User: What chemical problem does this site on molybdopterin adenylyltransferase from Actinomycetes pose for a minibinder?

Expert: It mixes arginines, lysine and acidic residues with glycine-rich loops and a few exposed hydrophobic side chains. A binder has to accommodate those charges and replace the hydrogen bonds to water that it displaces. Every structure and binding outcome here is computed, not measured.

User: The target is: MSYDLTGTGARIIVVNDRVISGERSDKAGPAARARIEEAGLSPVDLAVVAEDAGQVRTALAAALETPARLVLVLGGTGFNRRDRVPEEVRAVIEVELPGIAEQIRAHGLENTPLSSLSREVVGVTSRDAHGALVVASPGSRGGASDTLDVVVPLLPHVLAQLDEE

The starting binder is: RLRRATEEERRQFYAFLRALRNGSSSSEYEDAEDAIEDILEDFVEEDGTEDEEDFREYLRENFNLTDEEFEALIRMWRAFLRRYRRFRSR

Backbone model:
Amino acid sequence: MSYDLTGTGARIIVVNDRVISGERSDKAGPAARARIEEAGLSPVDLAVVAEDAGQVRTALAAALETPARLVLVLGGTGFNRRDRVPEEVRAVIEVELPGIAEQIRAHGLENTPLSSLSREVVGVTSRDAHGALVVASPGSRGGASDTLDVVVPLLPHVLAQLDEE
Amino acid sequence: RLRRATEEERRQFYAFLRALRNGSSSSEYEDAEDAIEDILEDFVEEDGTEDEEDFREYLRENFNLTDEEFEALIRMWRAFLRRYRRFRSR
């Protein structure tokens, strides 16, 4: 059954210290929003937080208090001390979908060998219609684009399965 | 006529190559990638060409690159162009 994404809410959480400080403008968030809106989702809300586990955790909790069915976290997927997004995303998901994360990394390899170093995590927060798909993604425009190339076509199938009895 | 890289463009290209090689923080790499994509977009729109050989010539004329660095930038160009064309076709 084809799931209609029209009117399905989404939340984007951009994780980047330089955007928070004003040193850079956020380019990945608006680009990701445009892609998600073109797929029919609305509303699509955007938040920016620092590269800090506590702020990521708080932003995830806030996103999951909304009706959003897609939560996209951009950034923090490396492996230095400040890269905590995969851990925070795992903490909110009930069922991990590692095949989707593998597909995102494989897709990114078409563009950069550094895709192998990215720690994307994908999963659902519950096994029912209250569940959201949460995605930890690289934080560049290109990385977010690669993520959405994989996630958007799969989202109707994920939500249809969650909405089954 | 070949486009000349500005000093800022040269800094951004070398910063990106350094981030590739050294694996700095993920946000530094991602910021450098975004900066390069801005330059690539300007190159396509200013020069009116999506020809890879034109970009190869631009790289040769403006930078001192190893073979590995050169090919990394060509891979990035191809990825950028694929995404750029997809966005423009909608």

One design changes binder D to E at position 38 and R to L at 83. D38 pairs with target K27 and R141, while R83 contacts target G142 and D146. What happens?

Expert: It ranks far lower, with no reliable placement on the target. Leucine cannot form arginine's salt bridge, and glutamate's extra length may misplace its charge, but either change could be responsible.

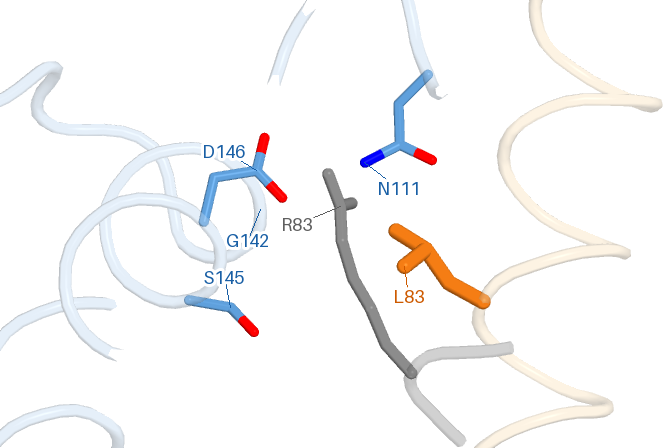
R to L at binder position 83 near target G142 and D146, with the old side chain gray, the new one orange and target residues blue. Only one of the repeated predictions is pictured each time, with dashes for its possible hydrogen bonds; the discussion ignores those that don't recur across predictions.

User: What about Y to F at 29 and E to Q at 33? Y29 rests against target L114, and E33 hydrogen-bonds to target S140.

Expert: Predicted affinity decreases. The binding mode is uncertain, so contacts cannot tell us whether the missing hydroxyl or the missing charge matters.

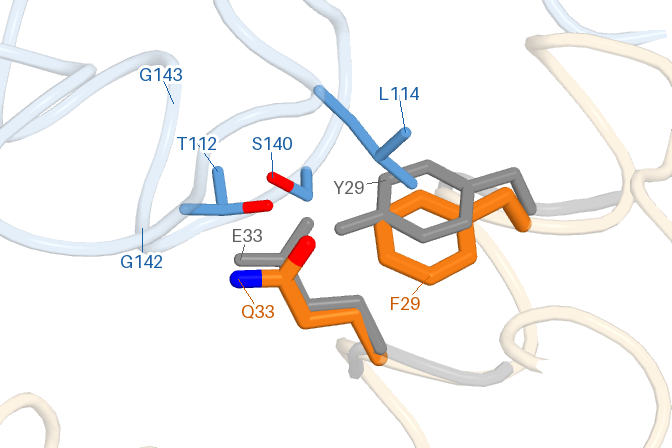
E to Q at 33 and Y to F at 29, with target T112, L114 and S140.

User: And E to I at 33 with R to F at 83, replacing the partners of target S140 and D146?

Expert: That is predicted to weaken binding greatly. No dependable complex emerges, perhaps because neither hydrophobic side chain can hydrogen-bond.

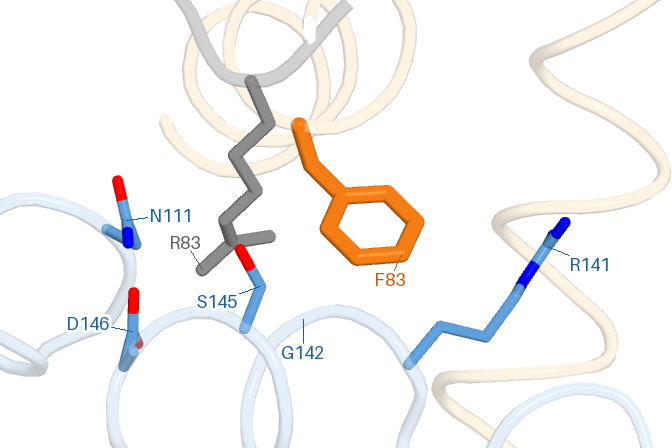
R to F at 83, near target R141, G142 and D146.

User: Take L to F at 20, Y to F at 29, D to G at 38 and A to M at 79. L20 and Y29 touch target L114, D38 pairs with target K27 and R141, and A79 meets target N111.

Expert: It is far inferior by the score, and its placement is unresolved. Glycine removes a charge and may loosen the helix, though the other changes could contribute.

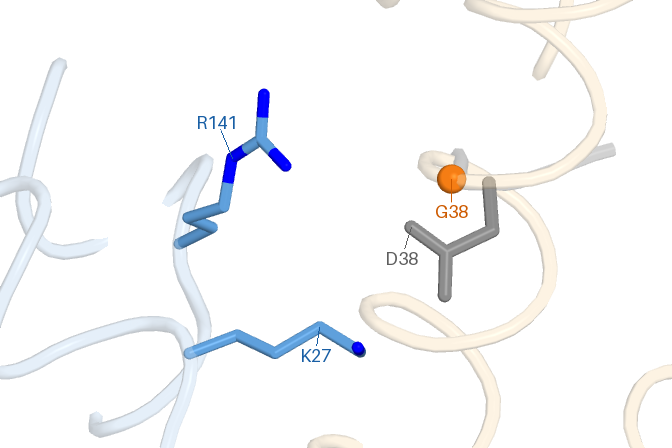
D to G at 38, with target K27 and R141.

User: How about E to D at 30, A to D at 35 and R to H at 86? E30 lies along target P138 to S140, and A35 grazes target R24. R86 pairs with target D149 but sits near the positive target R35.

Expert: Predicted affinity increases greatly, and this becomes the parent. D30 keeps a hydrogen bond to the target G139 backbone, D35 forms salt bridges with target R24 and K27, and H86 makes no lasting contact. Better charge matching is a plausible reason, although no change is tested alone.

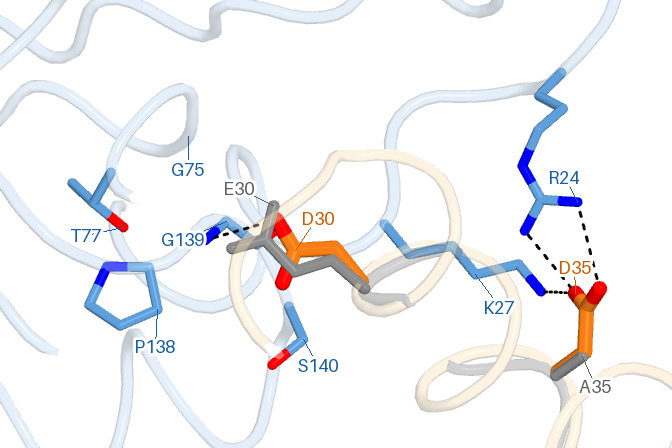
E to D at 30 and A to D at 35, with target R24, K27, G139 and S140.

User: On that parent, consider E to Q at 33, D to S at 51 and R to M at 83. E33 bonds to target S140, binder D51 is off the interface, and R83 contacts target G142 and D146.

Expert: It ranks much lower. With no trustworthy arrangement to inspect, the cause stays open.

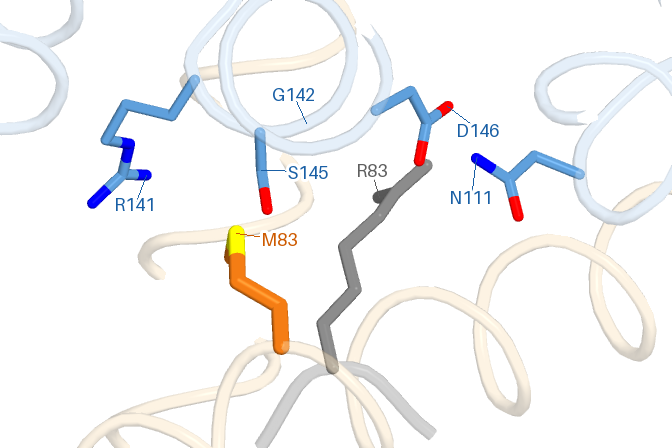
R to M at 83, near target G142, S145 and D146.

User: What of S to G at 25, E to M at 33 and D to N at 38? S25 has no regular partner, E33 bonds to target S140, and D38 pairs with target K27 and R141.

Expert: These are predicted to weaken binding. G25 gains backbone hydrogen bonds with target T77 and G78, but M33 only brushes S140, and N38 retains just a hydrogen bond to R141. The polar losses may outweigh the gain.

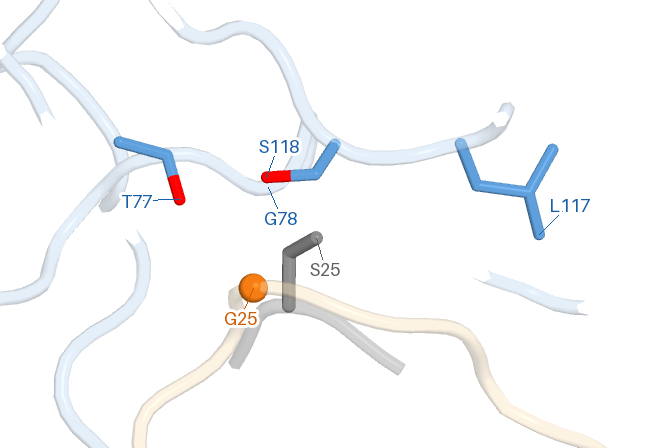
S to G at 25, near target T77 and G78.

User: Suppose S goes to W at 24 and R to Y at 90. Binder S24 has no persistent contact, and R90 pairs with target E38.

Expert: The design is inferior by the score. Neither ring settles against the target, so the salt bridge is apparently lost without compensation.

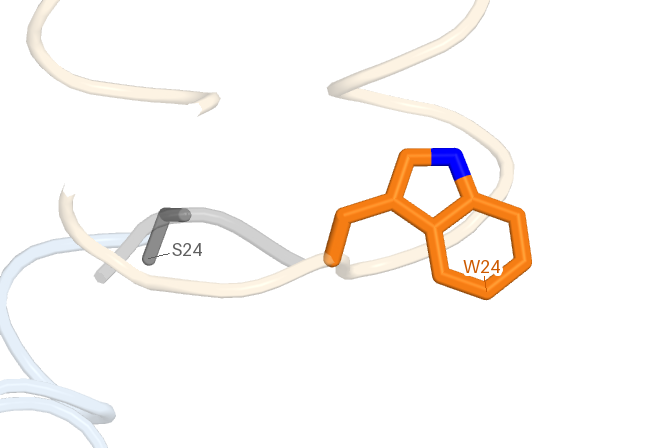
S to W at 24, with the old binder overlaid on the new pose and no target residue near enough to draw.

User: And D to R at 30, E to S at 33 and R to T at 82? D30 hydrogen-bonds to target G139, E33 to target S140, and R82 to target E110 and N111.

Expert: Predicted affinity decreases sharply. R30 finds target E51, but the binder shifts, the hydrogen bonds at all these positions disappear, and binder D31 loses target N16. A new salt bridge seems a poor trade for that network.

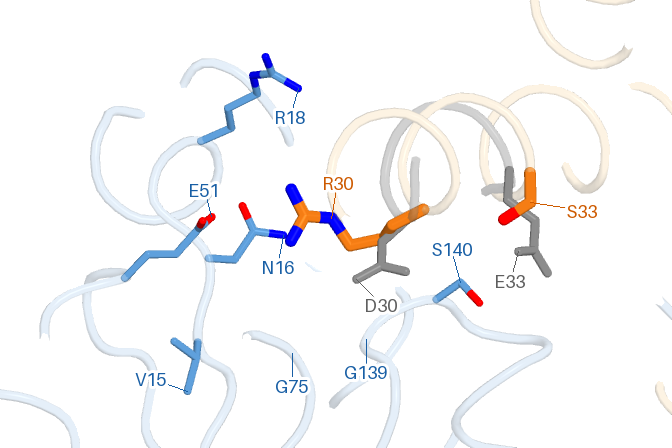
D to R at 30 and E to S at 33, with target E51, G139 and S140.

User: What about S to G at 26 and F to E at 87? S26 skims target N80 and D83, and F87 leans on target R35.

Expert: This ranks higher and becomes the parent. G26 sits lightly by target G78 and D83, E87 has no stable partner, and binder S25 gains a hydrogen bond to the target F79 backbone. Glycine may let the loop fit better, but binder R83 also loses target D146, so the contacts explain the gain only partly.

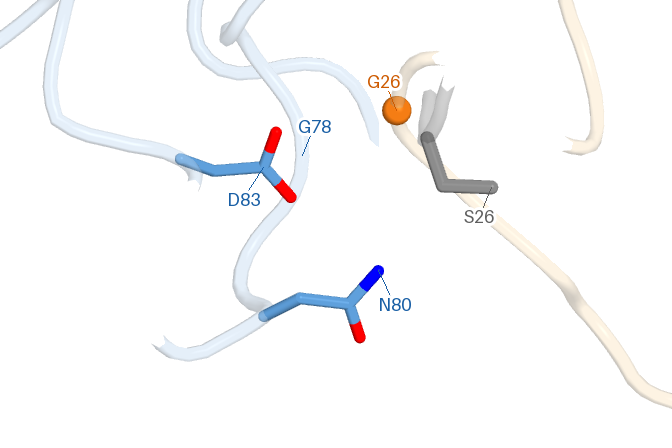
S to G at 26, with target G78, N80 and D83.

User: From there, take D to A at 30 and R to N at 90, replacing the partners of target G139 and E38.

Expert: The pair is predicted to weaken binding. A30 still touches target G139 and S140 but lacks the hydrogen bond, and N90 hardly reaches target E38. Either loss could account for it.

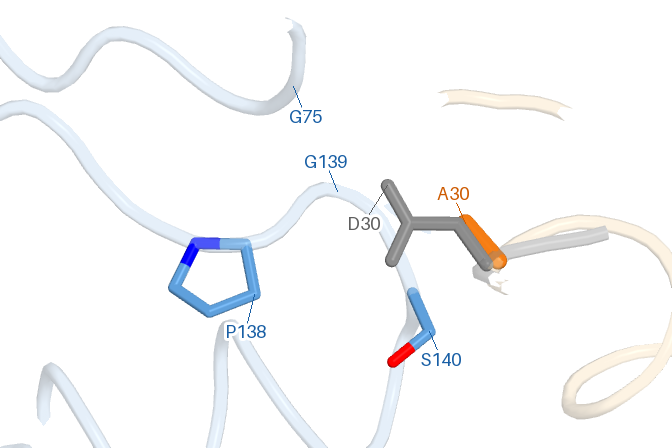
D to A at 30, beside target P138, G139 and S140.

User: How about E to Q at 33, D to F at 35, E to A at 57 and H to R at 86? E33 bonds to target S140, D35 pairs with target R24 and K27, E57 is off the interface, and H86 bonds to target E38.

Expert: It ranks far lower. Q33 keeps its bond and R86 pairs with target D149, while F35 and A57 engage nothing. Losing D35's salt bridges is a likely cost, and binder R90 now sits near the like-charged target R35.

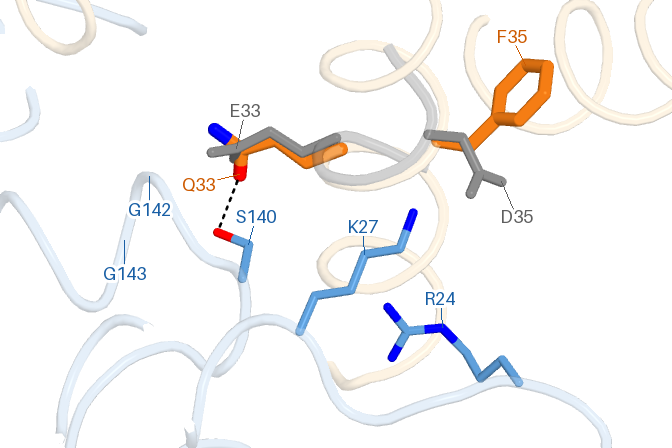
E to Q at 33 and D to F at 35, with target R24, K27 and S140.

User: Consider L to Y at 20, D to K at 31, D to Y at 34 and R to N at 83. L20 touches target L114, D31 engages target N16, R18 and R24, D34 contacts target S140 and R141, and R83 rests on target S145.

Expert: It is much inferior by the score, with no credible docking. Lysine facing arginines would be expected to repel them, though it is only one suspect.

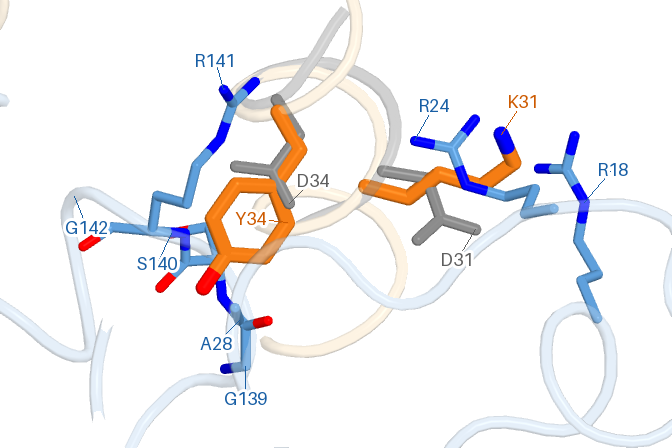
D to Y at 34 and D to K at 31, overlaid on the earlier pose, with target R18, R24 and R141.

User: What of L to Q at 20, D to S at 35 and D to E at 38? L20 touches target L114, D35 pairs with target R24 and K27, and D38 with target K27 and R141.

Expert: Predicted affinity decreases. Q20 still meets L114, but S35 offers only a hydrogen bond to R24, and E38 keeps K27 while losing R141. Poorer charge pairing probably contributes.

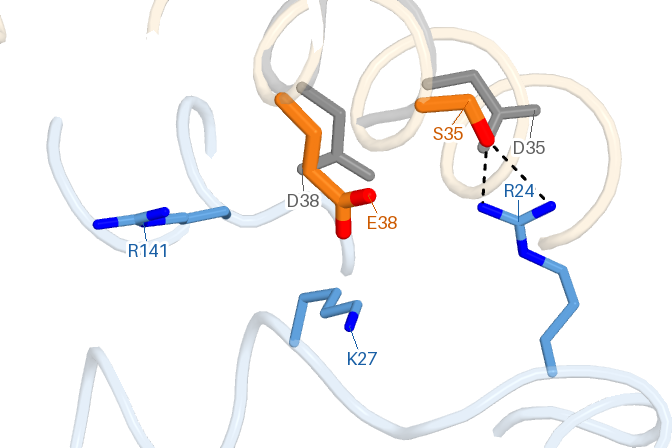
D to E at 38 and D to S at 35, with target R24, K27 and R141.

User: And D to S at 31, E to G at 33, D to E at 35 and R to K at 90? D31 engages target N16, R18 and R24, E33 target S140, D35 target R24 and K27, and R90 target E38.

Expert: This is predicted to weaken binding severely, leaving the complex ill-defined. Removing D31's carboxylate and putting glycine mid-helix are both plausible causes.

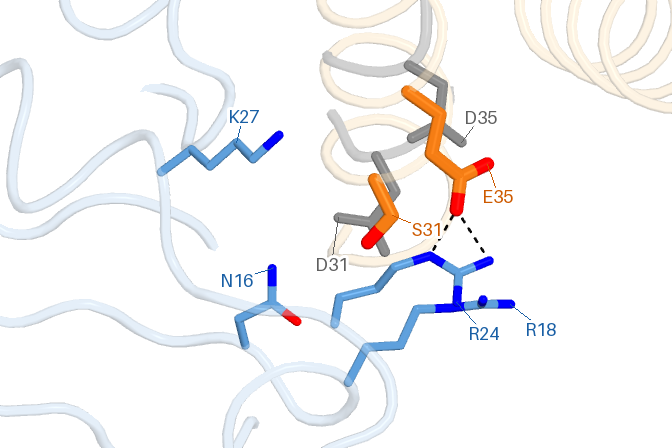
D to S at 31 and D to E at 35, with target N16, R18, R24 and K27.

User: What about E to Q at 33, L to V at 59, A to G at 79 and R to M at 83? E33 bonds to target S140, L59 is off the interface, A79 touches target N111, and R83 touches target S145.

Expert: It is superior by the score and becomes the parent. Q33 keeps the S140 bond, V59 stays clear of the target, G79 grazes N111, and M83 lies against target R141 and S145. The salt bridge to R141 passes from binder D34 to E41, and binder E37 bonds to the target G142 backbone. Q33 and M83 also appear in lower-ranked designs, so their value may depend on context: in this design's parent, R83 already lacks its salt bridge.

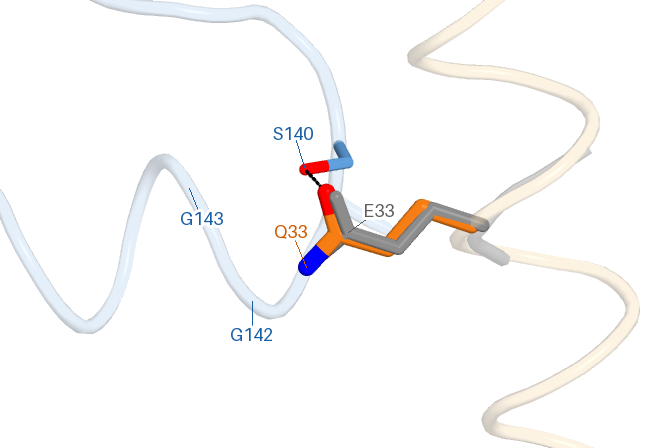
E to Q at 33, near target S140, G142 and G143.

User: Which design is best overall?

Expert: That one, which ranks far above the start and has a confidently predicted interface. It carries D30, D35 and H86, then G26 and E87, then Q33, V59, G79 and M83.

Its sequence is: RLRRATEEERRQFYAFLRALRNGSSGSEYDDAQDDIEDILEDFVEEDGTEDEEDFREYVRENFNLTDEEFEALIRMWRGFLRMYRHERSR

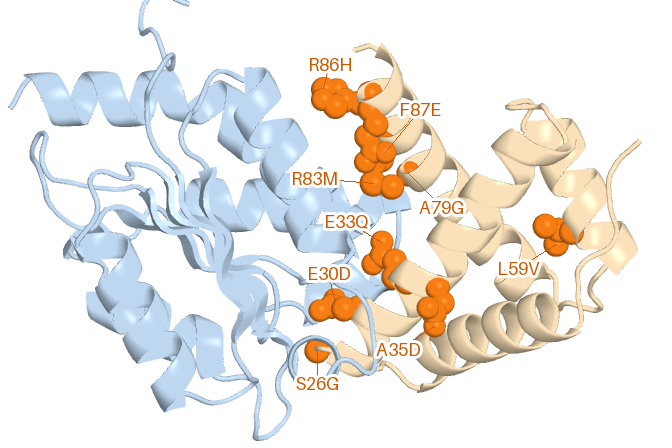
The final complex, with the target pale blue, the binder pale orange and changed side chains as orange spheres.

User: So what does this target want from a binder?

Expert: The predictions favor an acidic helix face: aspartates at binder 31, 35 and 38 against target R18, R24 and K27, with E41 and E87 meeting target R141. Along target G139 to G142 they favor hydrogen-bonding side chains, namely D30, D34, E37 and glutamine or glutamate at 33. Binder L20 and Y29 cover target L114, G26 may help the loop settle, and methionine can serve at 83. Arginines at binder 82 and 90 suit target E110 and E38.

The predictions disfavor designs that neutralize, reverse or lengthen the aspartates at 31, 35 and 38, give up hydrogen bonding at 30 or 33, replace R90, or put positive charge near target R35. Because the changes come in groups, each single-position preference remains an inference.